The target is the small subunit of molybdopterin converting factor from Myxococcota: MVTVELYGVPRLRAGASRVEVPAGTLASILHALASALPGLVPDIVHDGRLTEHALVAIDGREMIADPELPIADGSVLVLLSAAAGG

The starting design is a 70-residue minibinder: MEEEEEETKEEKLERAFEFKDNGRRYHRRLLRRAREMEGEEAEEAVRRVRRRAREFMEFFRLLLRAIEEE

Co-folded model of the target and the binder:
Amino acid sequence: MVTVELYGVPRLRAGASRVEVPAGTLASILHALASALPGLVPDIVHDGRLTEHALVAIDGREMIADPELPIADGSVLVLLSAAAGG
Amino acid sequence: MEEEEEETKEEKLERAFEFKDNGRRYHRRLLRRAREMEGEEAEEAVRRVRRRAREFMEFFRLLLRAIEEE
Repeated sequence: MVTVELYGVPRLRAGASRVEVPAGTLASILHALASALPGLVPDIVHDGRLTEHALVAIDGREMIADPELPIADGSVLVLLSAAAGG
Repeated sequence: MEEEEEETKEEKLERAFEFKDNGRRYHRRLLRRAREMEGEEAEEAVRRVRRRAREFMEFFRLLLRAIEEE
């Protein structure tokens, strides 16, 4: 399982701060996330992809966006919205 | 639904700083490995690692802002 932690706008839209989904590619995780948390669709997650409004980092290491990137079991993803203030 | 939504702001901040510390250690390690390469390849790798580290720190700033605004 992969843990997705949500903060800010994604958290408010989803109505949850944490969810676990099956491991797989980023696209598969985002599809599962959209199914579990429909409030993220379409502004945060759309068609297995992050929108320009969303940022994801993995395991406290780096931002990711490649839908084909394999995400290992036990990984933690952090989901934020891209803030205009940055 | 998960019951995690009741986590305190202090608990979220604690995890956020652990997240930052992990990222800093990771990029420091990548930087060290990049510097062990030779010539122009090493210079390109160092620039790439520094850009990724800067992007990560920007993400961390956004994470803190999101937590503090909750």

The site lies mainly on the target's strands, where L55, V56, A57, M63, V78 and L80 form a hydrophobic patch. Target E5, Y7 and R11 border it on one side, and target G60, R61 and E62 on another. The binder lays two helices across it, with F59 on the patch. All structures and binding outcomes here are computed predictions; none comes from an experiment. Each mutant is made from, and compared with, the best design so far, called the incumbent.

E4H/N22L/L62F underperforms the starting design in silico by a wide margin. Beforehand, binder E4 has no stable contact, N22 grazes target D59 and G60, and L62 grazes target L55 and L80. The mutant cannot be placed reliably on the target, and these light contacts do not explain why.

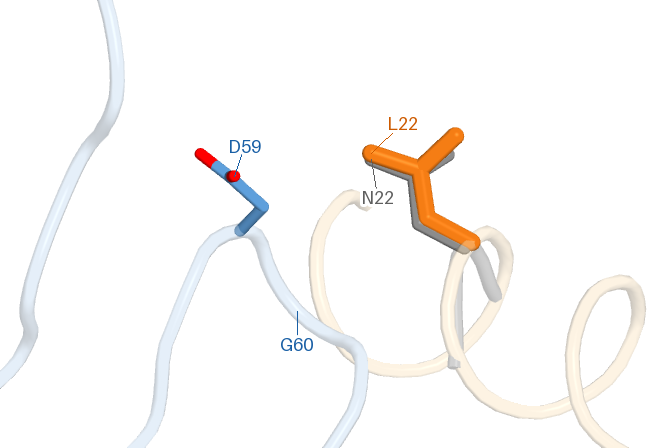
N22L near target D59 and G60, overlaid on the earlier pose, with the old side chain gray, the new one orange and target residues blue. The close-ups each come from a single predicted structure, whose polar contacts are dashed; the text counts only contacts that most of the models share.

F19Y outperforms the starting design in silico and becomes the incumbent. On helix 1, F19 rests against target A57, G60 and V78. Tyrosine keeps the G60 and V78 contacts and adds a hydrogen bond to target E5. Its hydroxyl appears to suit this polar edge of the patch, outweighing the loss of hydrogen bonds from binder G23 and H27 and of packing by binder E55.

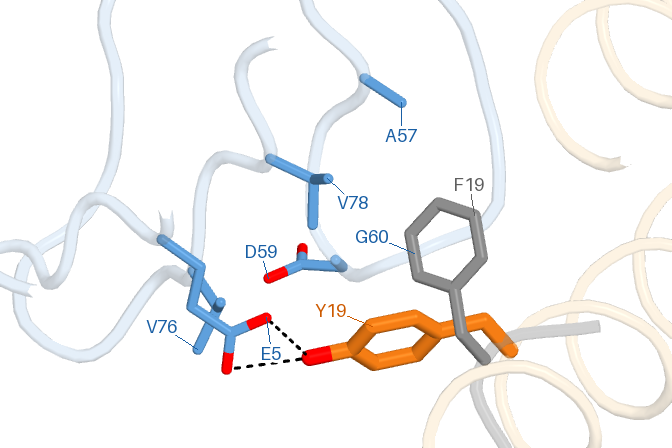
F19Y with target E5, A57, G60 and V78.

E5D/G23S outperforms the incumbent in silico, and both edits are carried forward. Binder position 5, in the N-terminal loop, makes no stable contact before or after. On helix 1, G23 only brushes target R61, whereas serine packs against it and hydrogen-bonds to its backbone. Binder R15 and F56 also gain packing. Serine is the likelier contributor, though it is not tested alone.

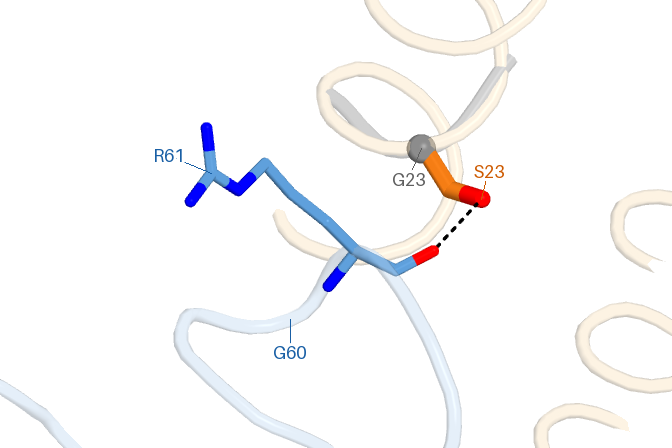
G23S beside target G60 and R61.

Y19S/F56K/L62F underperforms heavily in silico, with no dependable pose. Serine removes the ring that reaches target E5 and V78, and lysine puts a charge where F56, on helix 2, covers target A57 and G60 through E62. Lost aromatic packing is a plausible cause, but the peripheral L62F may also contribute.

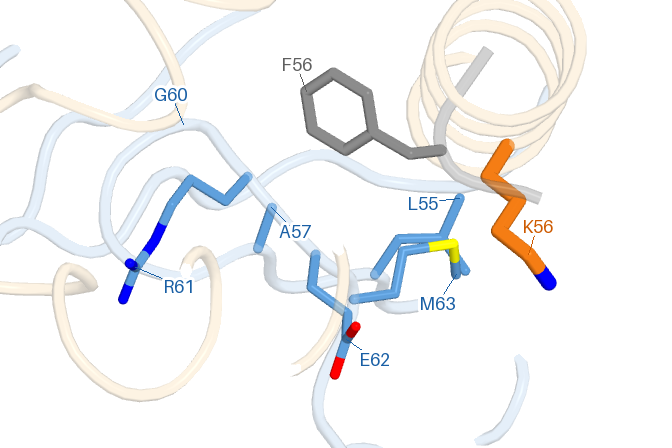
F56K overlaid on the earlier pose, near target A57, G60, R61 and E62.

F56R/F59E also underperforms by a large margin in silico, and its placement is uncertain. In the incumbent, F59 spans the hydrophobic patch, with F56 alongside. Charged replacements would have to shed water to lie on that surface, which probably makes them costly.

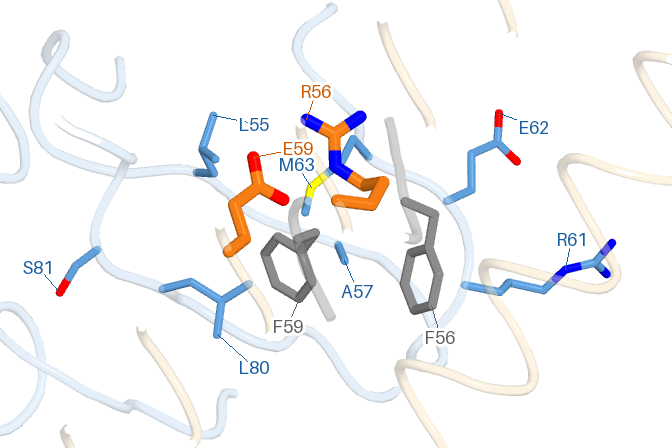
F56R and F59E with target L55, A57, R61, E62, M63 and L80.

F59I, on its own, strongly underperforms in silico. Isoleucine still meets target A57 and M63 but loses L55, V56, V78 and L80. Hydrophobicity alone seems insufficient here: a short, branched side chain covers less of the patch than a flat ring.

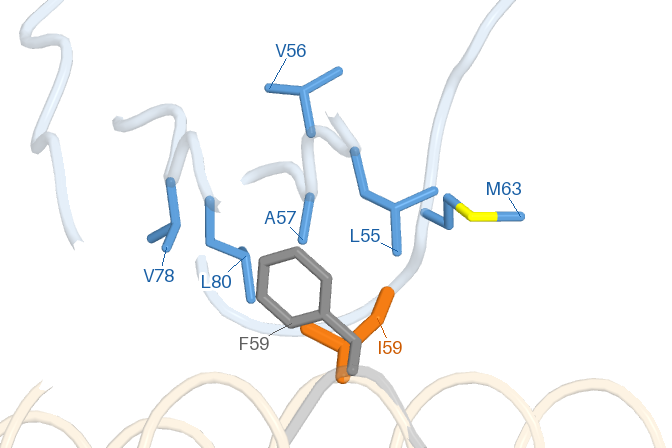
F59I with target L55, V56, A57, M63, V78 and L80.

With Y19F/R52L/E70D, the design underperforms sharply in silico. F19 keeps its packing but gives up the hydrogen bond to target E5, and L52 cannot form arginine's salt bridge to target E62. D70 retains the salt bridge to target R11 without the packing, and binder S23 shifts from target R61 to G60. The lost polar contacts may be responsible, though their shares cannot be separated.

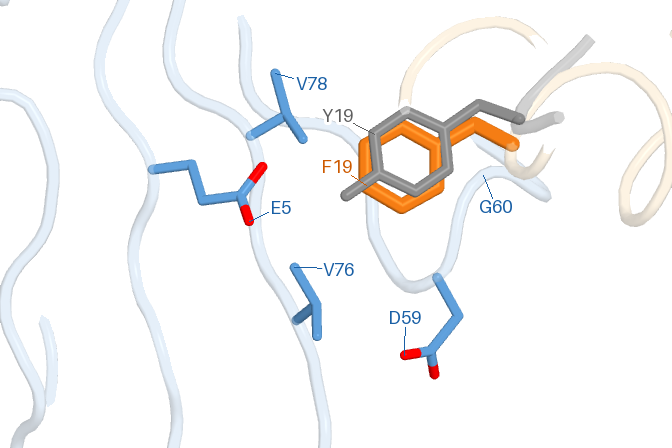
Y19F with target E5, G60 and V78.

Y19H/H27Y/I67K greatly underperforms in silico and yields no reliable complex. Histidine is shorter than Y19 and may not reach target E5, while lysine replaces the hydrophobic I67 that lies against target Y7. Binder H27 only skims target R61 and E62 in the incumbent, so its part is unclear.

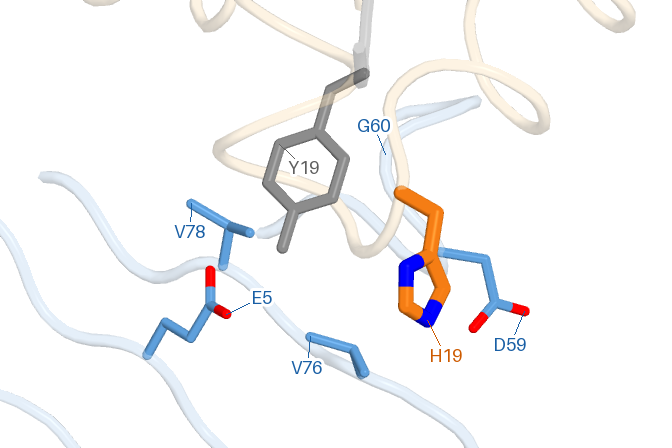
Y19H overlaid on the earlier pose, near target E5, G60 and V78.

Y19L/H27N/I67W, at the same positions, likewise underperforms severely in silico, without a trustworthy pose. Leucine offers target E5 no side-chain hydrogen bond, and tryptophan may be too bulky for the place I67 occupies beside target Y7. Neither explanation is isolated.

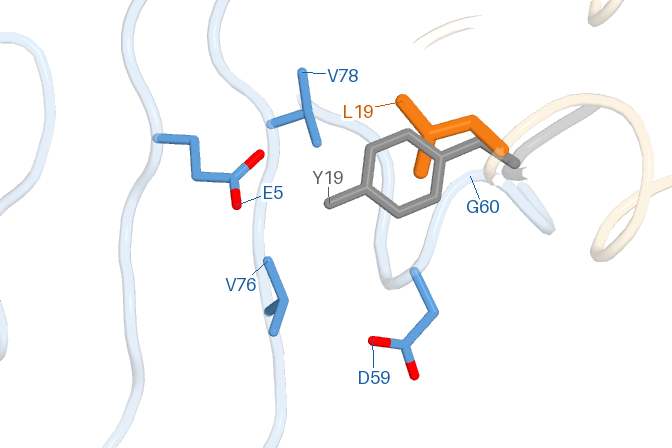
Y19L with target E5, G60 and V78.

R15W/F56D/L62I underperforms by a long way in silico, leaving the binding mode unresolved. On helix 1, R15 forms a salt bridge with target E5 and a hydrogen bond with target Y7, and tryptophan lacks its charge. Aspartate removes the F56 ring and brings an acid near target E62. Either could matter more than the edit at the lightly engaged L62.

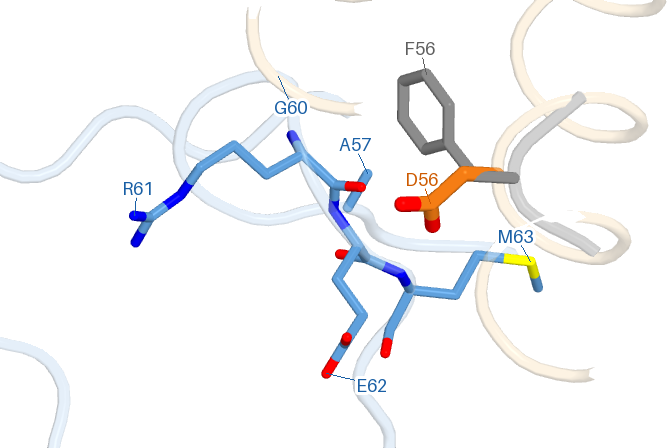
F56D overlaid on the earlier pose, near target A57, G60, R61 and E62.

L30K/I67K/E70P strongly underperforms in silico and cannot be positioned with confidence. Binder L30 hardly reaches target E62, but I67 contacts target Y7 and E70 pairs with target R11. Adding a positive charge while removing that acid plausibly unseats the binder's C-terminal end.

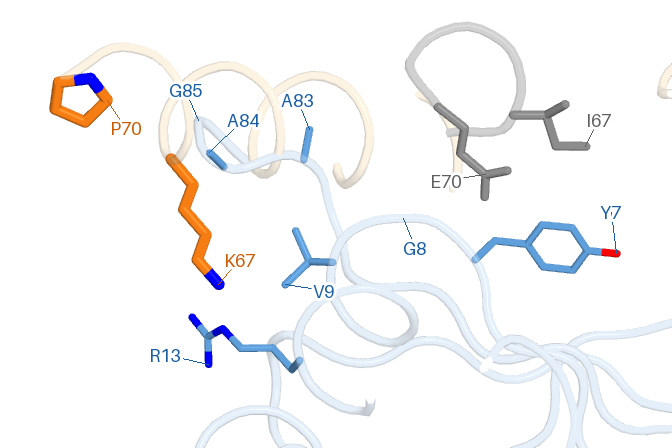
I67K and E70P overlaid on the earlier pose, near target Y7, G8, V9 and R13.

E55D/F59I underperforms in silico, though by less than F59I alone. Isoleucine again reaches only target A57 and M63. D55 now leans on target M63 and binder E7 gains a salt bridge to target R18, which may partly compensate for the missing ring.

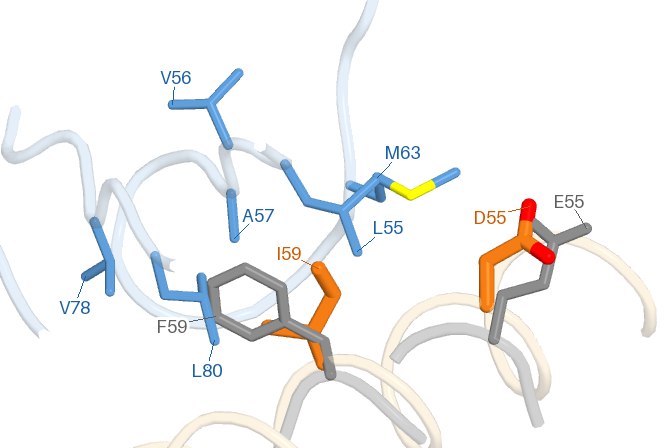
E55D and F59I with target L55, A57, M63, V78 and L80.

R15L/H27N underperforms heavily in silico, and no credible pose emerges. Leucine can reproduce neither of arginine's polar links to target E5 and Y7. Since binder H27 is marginal in the incumbent, losing R15 is the more likely cause.

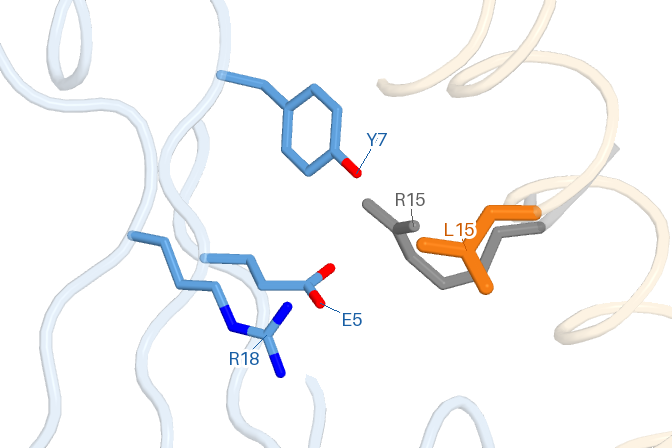
R15L with target E5, Y7 and R18.

M1N/E2V/N22I outperforms the incumbent in silico and takes its place. The binder's N-terminus, previously without stable contacts, now runs along a target strand. N1 and E3 make backbone hydrogen bonds with target E20 and R18, respectively, and V2 packs against target V19 and L37. Valine favors extended backbones, which may encourage this pairing. On helix 1, I22 turns a glancing contact with target G60 into packing, and binder S23 gains a backbone hydrogen bond there. Either region could account for the improvement.

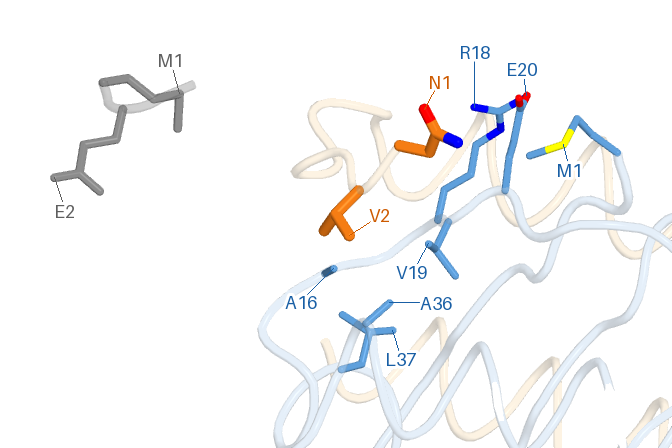
M1N and E2V near target R18, V19, E20 and L37, with the old binder overlaid on the new pose.

Y26F/V46I performs on a par with the incumbent in silico and is not kept. Phenylalanine preserves the packing against target R61 and E62 but drops the hydrogen bond to E62, while binder position 46 stays out of contact. The hydroxyl looks dispensable, although a new salt bridge from binder E7 to target R18 could mask a cost.

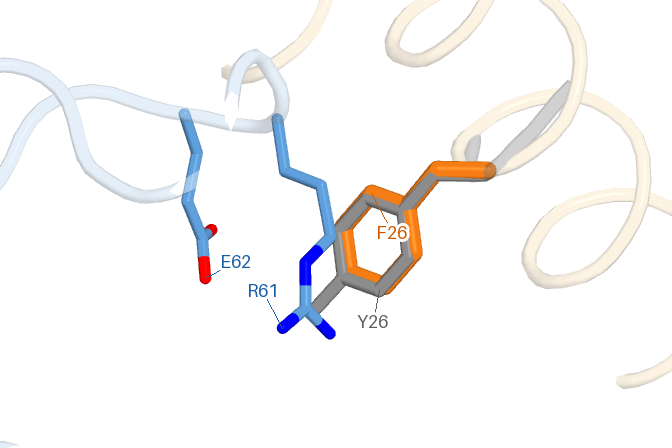
Y26F beside target R61 and E62.

K12L/L63I underperforms by a wide margin in silico. L12 keeps the contact with target Y7 and replaces a like-charge approach to target R11 with packing. I63 holds target Y7 and L80 and adds V78. These local contacts do not explain the result. Losses elsewhere might: binder E3 lets go of target R18, I22 no longer packs against target G60, and binder S23 loses its backbone bond to G60.

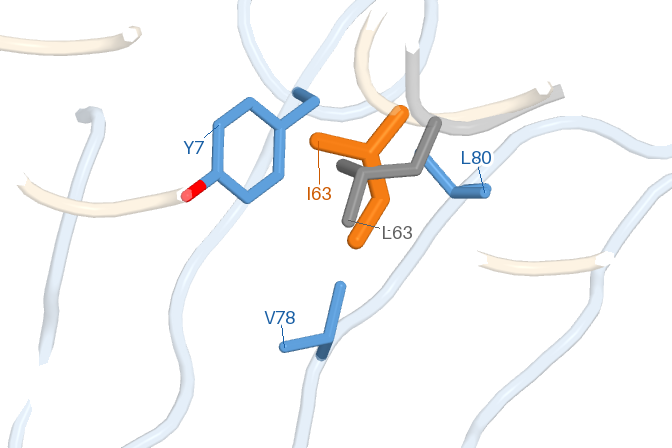
L63I with target Y7, V78 and L80.

E69A roughly matches the incumbent in silico and is not adopted. Neither side chain at this helix 2 position makes a lasting contact with the target, which fits the neutral result.

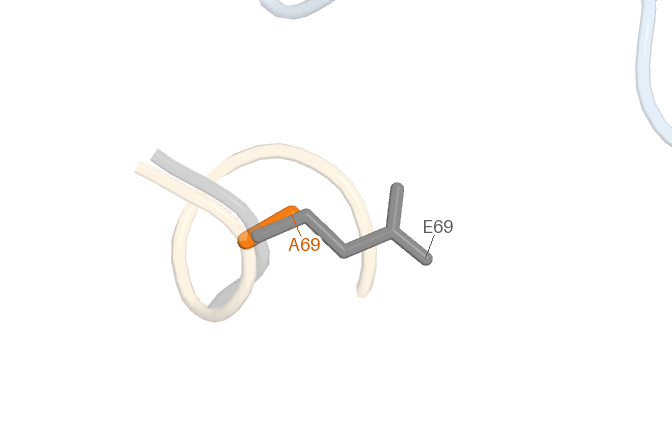
E69A, with no target residue close enough to be drawn.

E18G/Y26F/E69A comes out about level in silico, so the incumbent stands. Binder positions 18 and 69 remain out of contact. F26 again keeps its packing without the hydrogen bond to target E62, and binder E3 gains a backbone hydrogen bond to target S17. This adds to the evidence that position 26 can do without its hydroxyl.

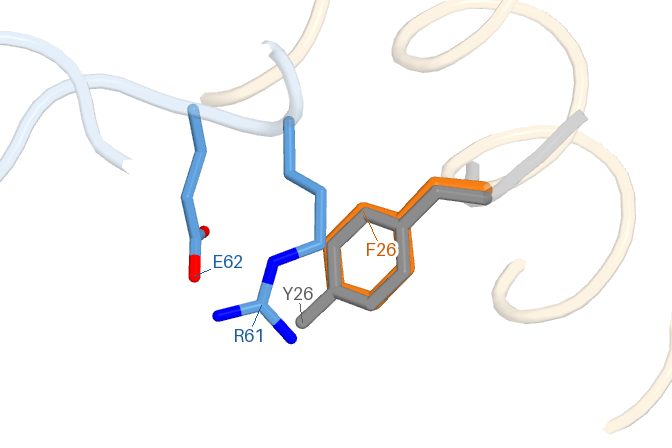
Y26F with target R61 and E62.

The best design overall carries M1N/E2V/E5D/F19Y/N22I/G23S. It far outperforms the starting design in silico and has a confidently predicted interface: NVEEDEETKEEKLERAFEYKDISRRYHRRLLRRAREMEGEEAEEAVRRVRRRAREFMEFFRLLLRAIEEE

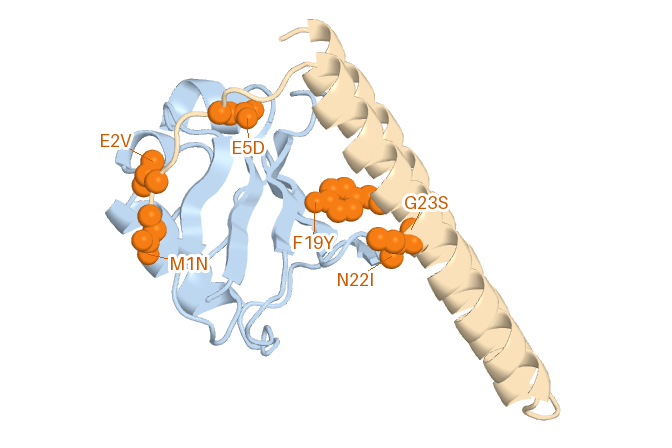
The final complex, with the target pale blue, the binder pale orange and side chains that differ from the start as orange spheres.

The predictions favor a binder that covers the target's hydrophobic patch with a broad ring and meets the polar groups around it. The clearest evidence, from single edits, is for phenylalanine at binder position 59 and for tyrosine at 19, where it reaches target E5. Combined edits suggest keeping F56 beside the patch, R15 against target E5 and Y7, L63 and I67 against target Y7, and E70 opposite target R11. They also favor, as groups, the changes that put serine at 23 and isoleucine at 22 near target G60 and R61, and that pair the N-terminus with the target's R18–E20 strand, with valine at position 2. Binder position 26 accepts either phenylalanine or tyrosine, and 18, 46 and 69 tolerate the edits tried. The predictions argue against shrinking F59 and, less directly, against charges at 56, 59 or 67, the K12L/L63I pair, and replacements at 15 or 19 that give up their hold on target E5.